Nanobody substitutions against a putative acyl carrier protein

The target was a putative bacterial acyl carrier protein: MNQADIIAKLQTIFDTVLLDPAVLTPATTAKDVPEWDSLTHISLMVTVEKEFSVRFRVGEVENARNVGELADLILKRMKEA

The starting nanobody, numbered sequentially along the chain, was: EVQLVESGGGLVQPGRSLTLSCAASGFTDDFYGGGWYRQAPGKQRELVAAIIFGSTEYADSVKGRFTISRDNAKNSIYLQMNSLRPEDTALYYCARNRLNSRGILELVWGQGTQVTVSS

Predicted structure:
Amino acid sequence: MNQADIIAKLQTIFDTVLLDPAVLTPATTAKDVPEWDSLTHISLMVTVEKEFSVRFRVGEVENARNVGELADLILKRMKEA
Amino acid sequence: EVQLVESGGGLVQPGRSLTLSCAASGFTDDFYGGGWYRQAPGKQRELVAAIIFGSTEYADSVKGRFTISRDNAKNSIYLQMNSLRPEDTALYYCARNRLNSRGILELVWGQGTQVTVSS
Repeated sequence: MNQADIIAKLQTIFDTVLLDPAVLTPATTAKDVPEWDSLTHISLMVTVEKEFSVRFRVGEVENARNVGELADLILKRMKEA
Repeated sequence: EVQLVESGGGLVQPGRSLTLSCAASGFTDDFYGGGWYRQAPGKQRELVAAIIFGSTEYADSVKGRFTISRDNAKNSIYLQMNSLRPEDTALYYCARNRLNSRGILELVWGQGTQVTVSS
């Protein structure tokens, strides 16, 4: 599973959780997704943890600057499981 | 069935105050997050105030004027709106996270209550 595969699954998660999700690319930031706010963030991240069977450390998701970095973090946590 | 019902909206003059209430029914899970959004005509819906895992957050435009609070016993969240301005005119929605039967944390919405600030 590579970064592109993770982003494709993230797109499905965003489509499920958000009403009008943006198309995700590695460069996509939270500012590019208007519906991505503090409340929707916890819905998205809980769903990501469930769908990929990973657990994030406190604060580390917030350090990802874009979807590409988030996908890399997911890959890293999947390899550690 | 889960439901959120907002109340407390109305027409008020600039500088006055309103308290919005959001009563939750049918929720059986713990409180994860909840808050208030608003949408003015022709604008995108925006998060105004939230309580997330016990911490409060506010949009910059309302800091110092609005206060969000929660009453566990009444299963309700409130928005105290002070020093209201015409630009606060909007339909205000309550929203709350709910853990569904698939284990996904979804966002449940109320129907909205109108706040109009006009002289």

Every effect reported here rests on a computed assessment of a predicted interface, so neither structures nor outcomes were measured.

Variant 1. N to H at position 97, in the binder's CDR3, gave a predicted gain in affinity. The asparagine had hydrogen bonded to target S43. Histidine kept that bond, added one to the backbone of target L39, and packed against L39 and I42. Its ring offers both polar atoms and a flat face, which probably suits this partly polar, partly hydrophobic helix. This became the running best.

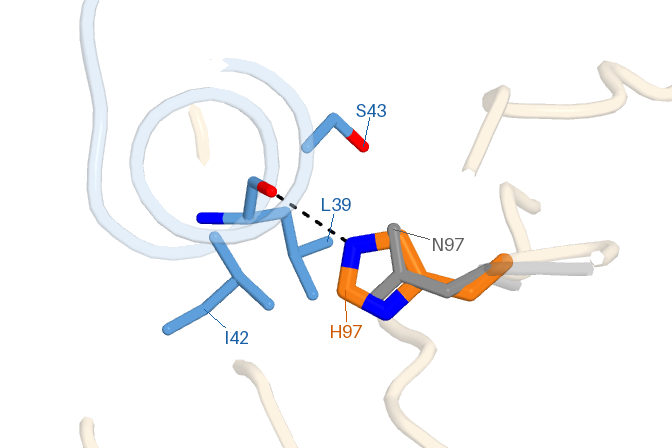
N to H at position 97, with the old side chain in gray, the new one in orange, and target L39, I42 and S43 in blue. Only one of the repeated predictions is pictured each time, with dashes for its possible hydrogen bonds; the description keeps to bonds found in a majority of the models.

Variant 2. With I to Q at position 52, in CDR2, predicted binding was weaker. Isoleucine had rested against target S38, L39 and I42, whereas glutamine offered only a hydrogen bond to the S38 backbone. Binder L107 also lost contact with target L39. The polar bond apparently could not replace the hydrophobic packing.

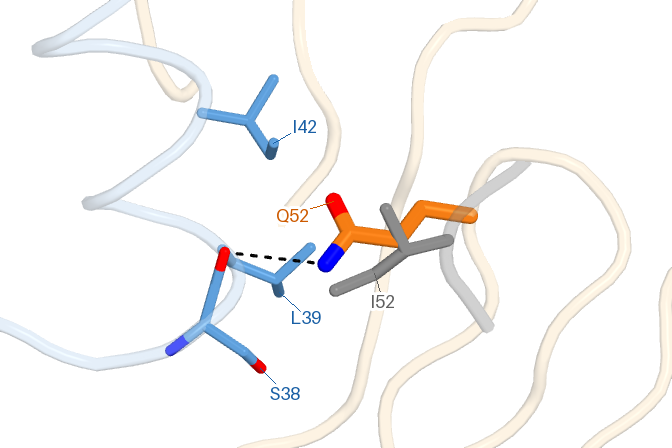
I to Q at position 52, beside target S38, L39 and I42.

Variant 3. I to Y at position 51 in CDR2, together with G to E at position 103 in CDR3, caused a large predicted loss. The glutamate formed a salt bridge with target K50, which glycine had only grazed. The tyrosine brushed target L39, where isoleucine had made no stable contact. These contacts do not explain the loss, and neither substitution was tested alone.

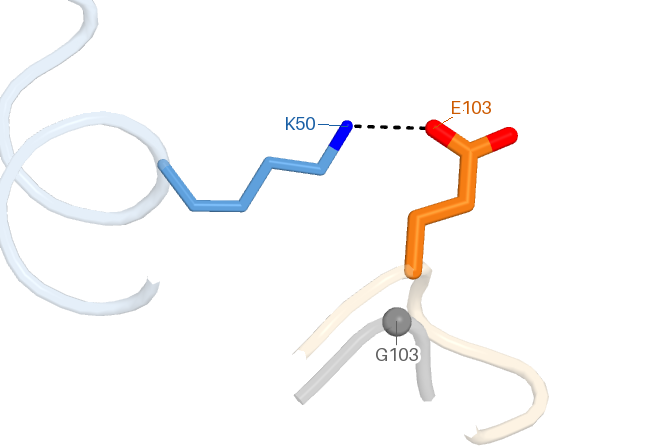
G to E at position 103, with target K50.

Variant 4. Predicted affinity fell with G to A at position 33, in CDR1. Both residues only skimmed target L39. Elsewhere, binder F53 lost its packing against target I42 while binder R45 picked up target L19, so the added methyl group may have shifted how the nanobody sat.

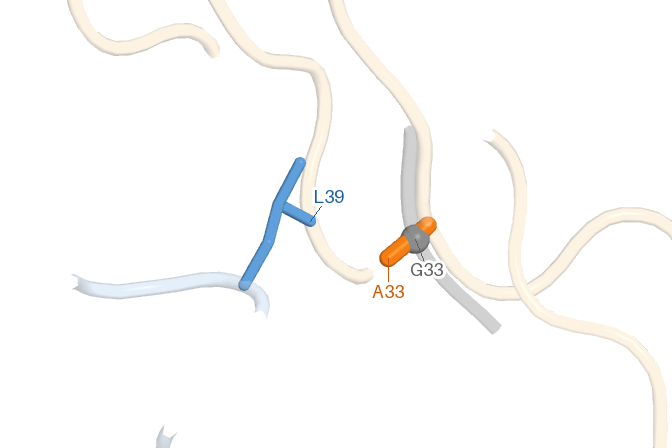
G to A at position 33, near target L39.

Variant 5. The CDR2 pair of I to R at position 51 and I to W at position 52 was predicted to bind worse. Arginine made only a glancing contact with target L39, while tryptophan kept target S38 and I42 but gave up L39. Binder F53 left target I42, and binder I104 gained target T47. Poorer coverage of L39 would fit variant 2 as well, although the arginine may have contributed.

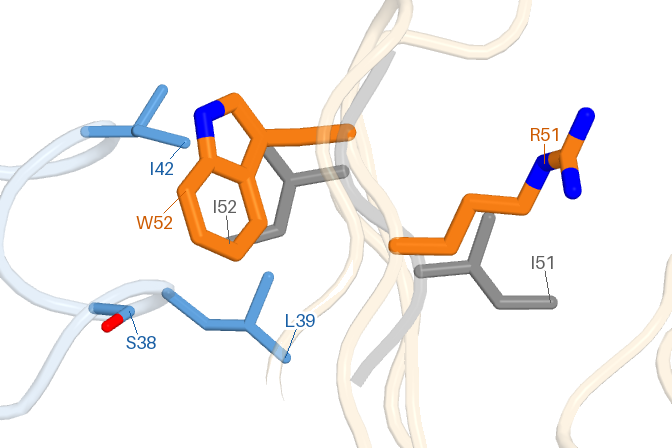
I to R at position 51 and I to W at position 52, with target S38, L39 and I42.

Variant 6. A to V at position 50, in CDR2, weakened the modelled interaction. Valine lay against target L39 just as alanine had, and binder I104 gained contact with target T47. The contacts give no clear reason, though a branched side chain may be too bulky here.

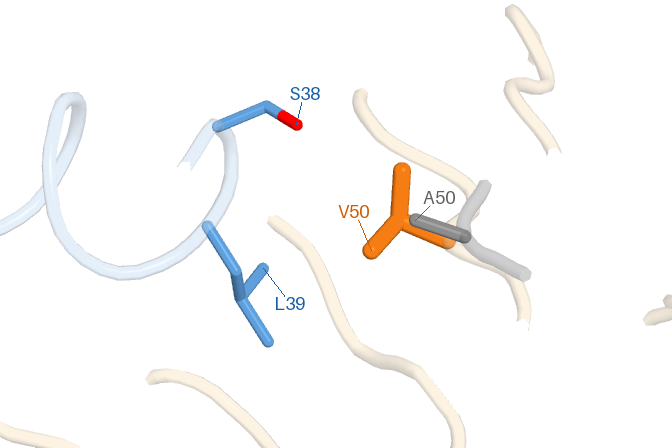
A to V at position 50, alongside target S38 and L39.

Variant 7. Predicted affinity rose with G to A at position 34, in CDR1. Alanine, like glycine, hardly reached target L39, so the contacts do not account for the gain. Alanine restricts the backbone more than glycine does and may have steadied this segment. The running best now carried A34 and H97.

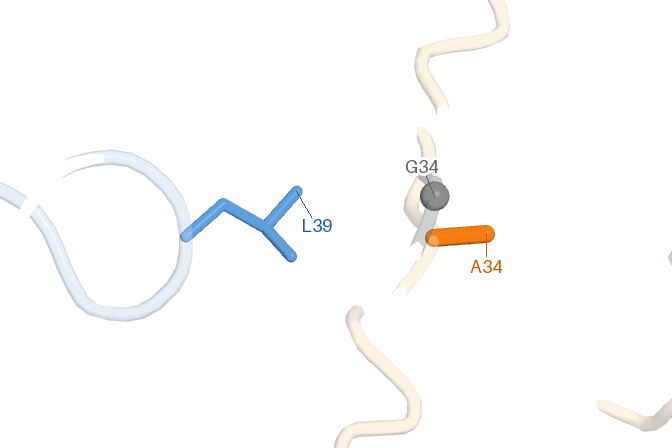
G to A at position 34, near target L39.

Variant 8. H to N at position 97 plus E to R at position 106, both in CDR3, produced a predicted loss. Asparagine kept the hydrogen bonds to target S43 and the L39 backbone but lacked the ring's packing on L39 and I42. Arginine bonded to the backbone of target T16, where glutamate had merely brushed S43, and binder I104 also settled against T16. The missing ring is a plausible cause, given variant 1, but the arginine's effect was not isolated.

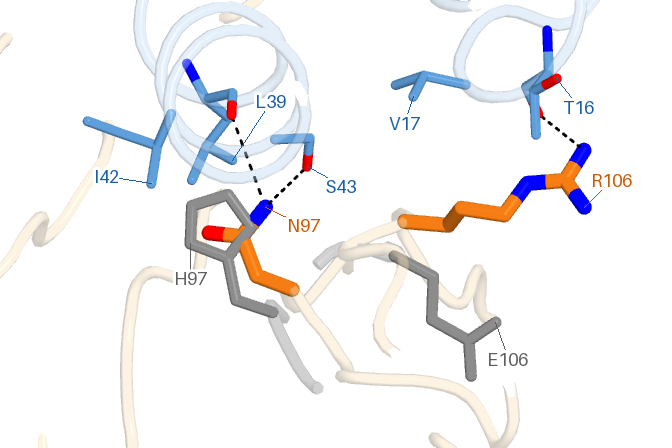
H to N at position 97 and E to R at position 106, with target T16, V17, L39, I42 and S43.

Variant 9. L to M at position 107, in CDR3, left predicted binding about the same. Methionine kept leucine's contact with target L39 and extended to T40 and S43. Binder I104 gained target T47, but binder framework residue L47 came away from L39. These changes may have cancelled out, and the running best kept its leucine.

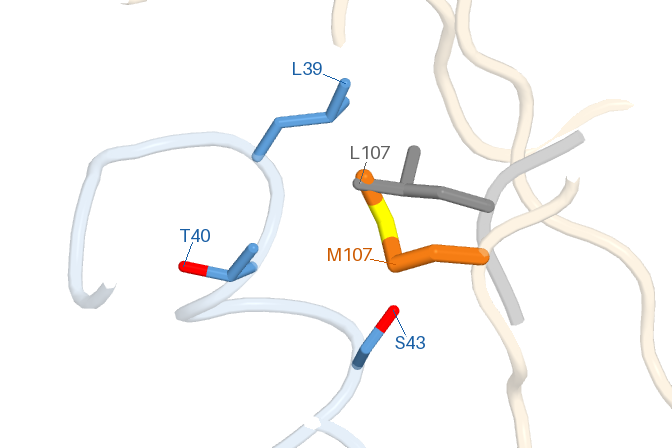
L to M at position 107, beside target L39, T40 and S43.

Variant 10. With H to F at position 97, predicted affinity fell sharply. Phenylalanine lay against target L39, I42 and S43, but its ring cannot make histidine's hydrogen bonds. Binder L105 lost its packing on I42 and S43, and binder L47 lost L39. A new salt bridge from binder R102 to target E51 and contact between binder I104 and target T47 did not make up the difference. A ring alone seemed insufficient at this position.

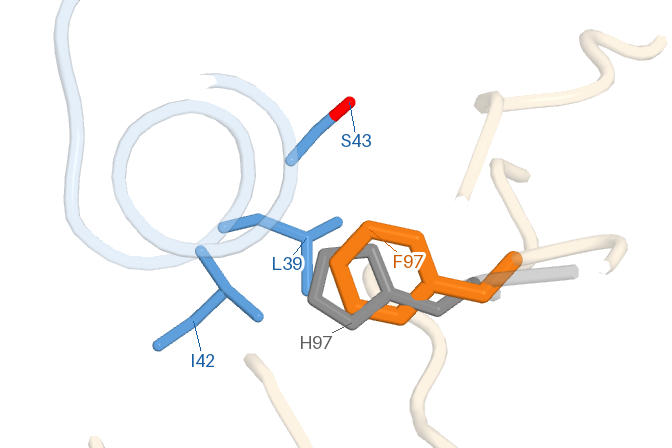
H to F at position 97, with target L39, I42 and S43.

Variant 11. I to S at position 104, in CDR3, made predicted binding weaker. Isoleucine had lightly touched target T16 and T47, and serine was similarly marginal at T47 and K50. Binder L47 and L107 both lost their hold on target L39, which suggests an indirect effect on the centre of the interface.

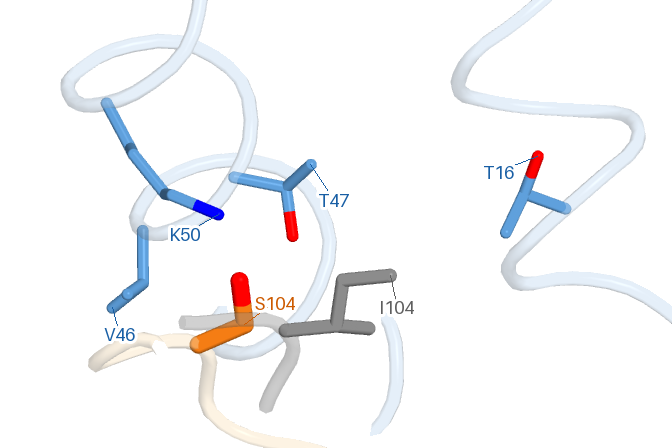
I to S at position 104, among target T16, V46, T47 and K50.

Variant 12. The modelled interaction got weaker with L to Y at position 105, in CDR3. Leucine had covered target I42, S43 and V46, which lie along one helix face. Tyrosine kept the backbone hydrogen bond to S43 but packed only against V46, so its long, flat side chain probably fitted less well. New contacts from binder Y32 to target I42 and binder I104 to target T47 did not compensate.

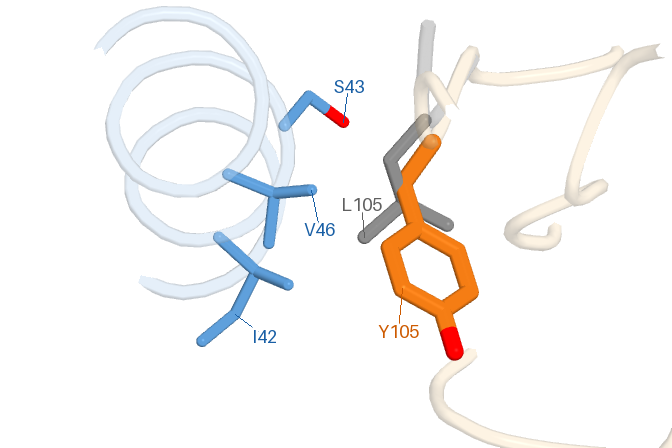
L to Y at position 105, beside target I42, S43 and V46.

Variant 13. L to W at position 105 was predicted to bind far worse. The backbone hydrogen bond to target S43 survived, but all of leucine's packing on I42, S43 and V46 disappeared. The indole was presumably too large to settle against the helix.

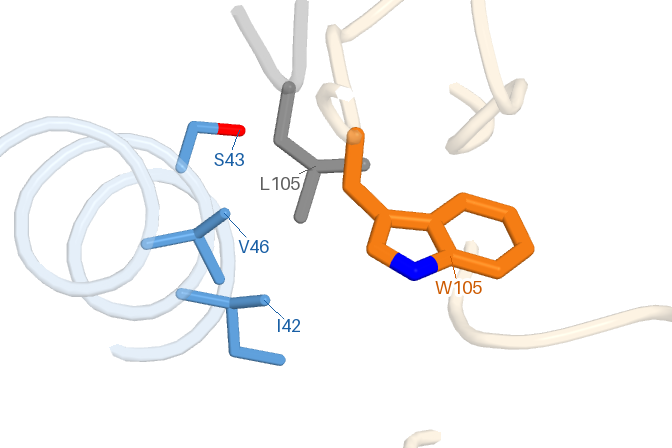
L to W at position 105, with target I42, S43 and V46.

Variant 14. Combining F to P at position 53 in CDR2 with L to V at position 105 in CDR3 brought a predicted loss. The shorter valine retained target S43 and V46, including the backbone bond, but no longer reached I42. Proline lost phenylalanine's faint contact with I42, and neighbouring binder I52 came off target S38 and L39, perhaps because proline reshaped the loop. Either substitution could have been responsible.

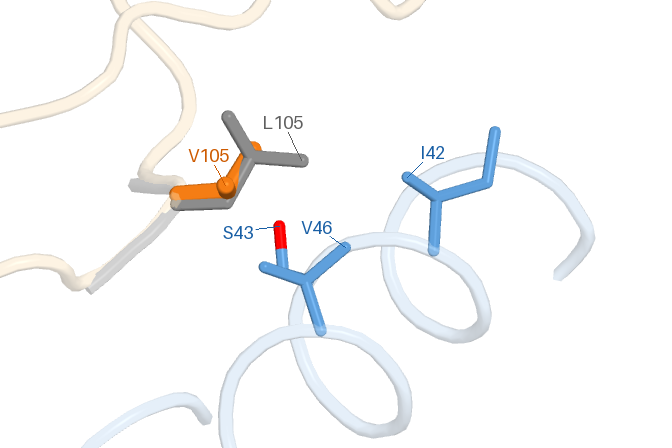
L to V at position 105, alongside target I42, S43 and V46.

Variant 15. H to Y at position 97 led to a large predicted loss. The nanobody could not be placed reliably on the target, so there were no new contacts to interpret. As with phenylalanine, the larger ring probably could not reproduce histidine's hydrogen bonds to target S43 and the L39 backbone.

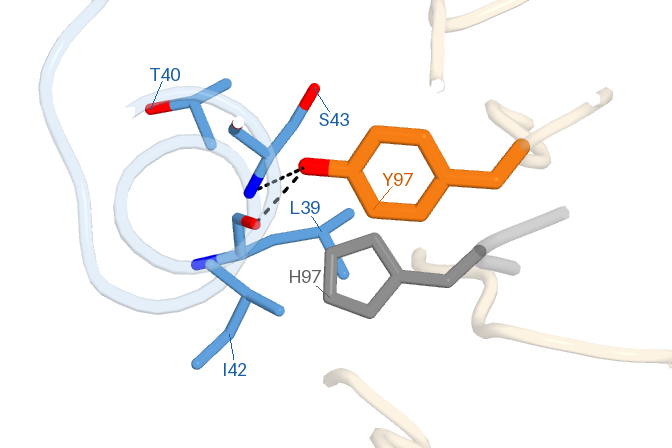
H to Y at position 97, with target L39, T40, I42 and S43.

Variant 16. Predicted binding was much weaker with L to H at position 105. The modelled complex was too uncertain to show what replaced leucine's contacts with target I42, S43 and V46. A polar ring is likely a poor substitute for an aliphatic side chain on this largely hydrophobic patch.

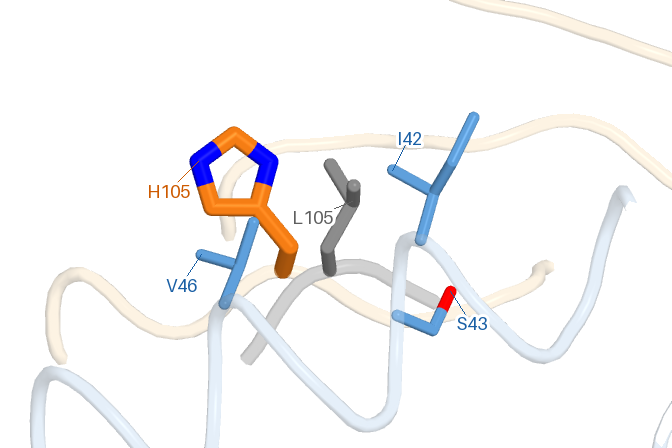
L to H at position 105, with target I42, S43 and V46.

Variant 17. I to T at position 104 plus E to L at position 106, both in CDR3, strengthened the modelled interaction. The old residues had only grazed the target. Threonine now sat against target T47, and leucine against T16 and V17, whose methyl groups should suit it better than a charged glutamate. Binder Y32 also gained target V46, and the backbone of binder L105 added a hydrogen bond to T47. Their individual shares were unknown, and both substitutions entered the running best.

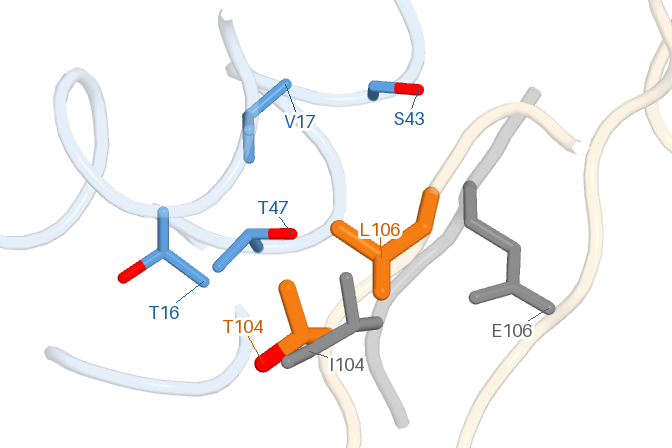
I to T at position 104 and E to L at position 106, with target T16, V17, S43 and T47.

Variant 18. H to F at position 97, tried on this updated running best, again lowered predicted affinity steeply. Histidine had still been bonding to target S43 and the L39 backbone while packing on L39 and I42. With phenylalanine, no trustworthy binding arrangement emerged. The added CDR3 contacts apparently did not make histidine dispensable.

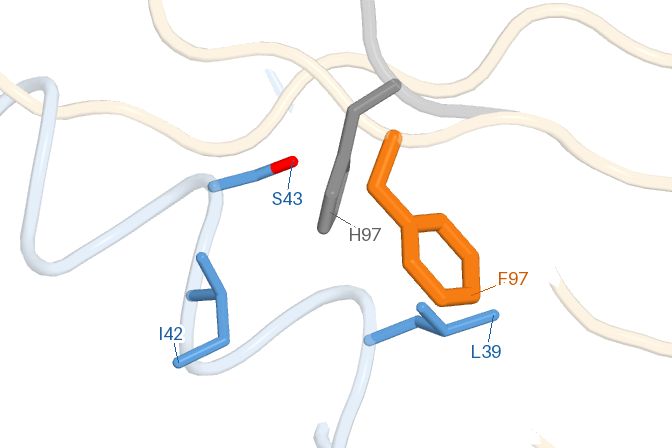
H to F at position 97, laid onto the earlier design's pose, with target L39, I42 and S43.

The best design overall was variant 17, which carried G to A at position 34, N to H at position 97, I to T at position 104 and E to L at position 106. Its interface was modelled with confidence, and it was predicted to bind far better than the starting nanobody.

Its sequence was: EVQLVESGGGLVQPGRSLTLSCAASGFTDDFYGAGWYRQAPGKQRELVAAIIFGSTEYADSVKGRFTISRDNAKNSIYLQMNSLRPEDTALYYCARHRLNSRGTLLLVWGQGTQVTVSS

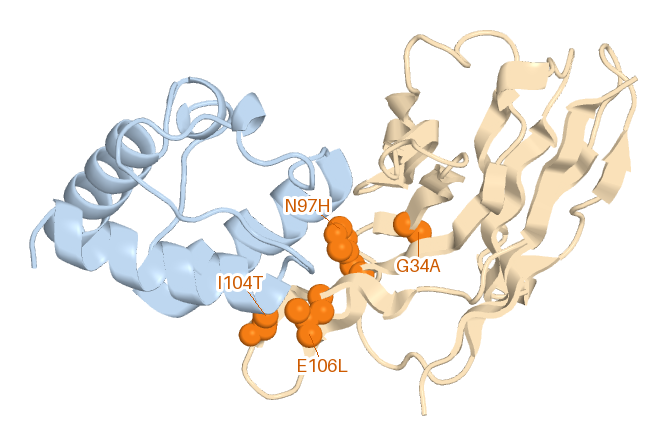
The final complex, with the target in pale blue, the binder in pale orange and the side chains that differ from the start as orange spheres.

The predictions favored a binder that closely covered the target helix bearing L39, I42, S43 and V46. At binder position 97 they preferred histidine, which combined ring packing with hydrogen bonds. At 105 they preferred leucine, which spanned target I42 to V46 while its backbone bonded to S43 and T47. In CDR2 they favored a small alanine at 50 and an aliphatic isoleucine at 52, both against target L39. Glycine at 33 and alanine at 34 were also preferred despite little direct contact, and either leucine or methionine served at 107.

Around that core, the favored pair of binder T104 and L106 extended the packing to target T47, T16 and V17. Binder Y37 and E57 hydrogen bonded to target D37 and S38, respectively, and binder Y32, L47 and F53 added packing, though none of these was varied alone.

The predictions argued against phenylalanine or tyrosine at binder position 97, rings at 105, and polar or bulkier replacements at 52. A new salt bridge or hydrogen bond at the edge was no guarantee of a predicted gain, particularly when packing on target L39 or I42 was lost.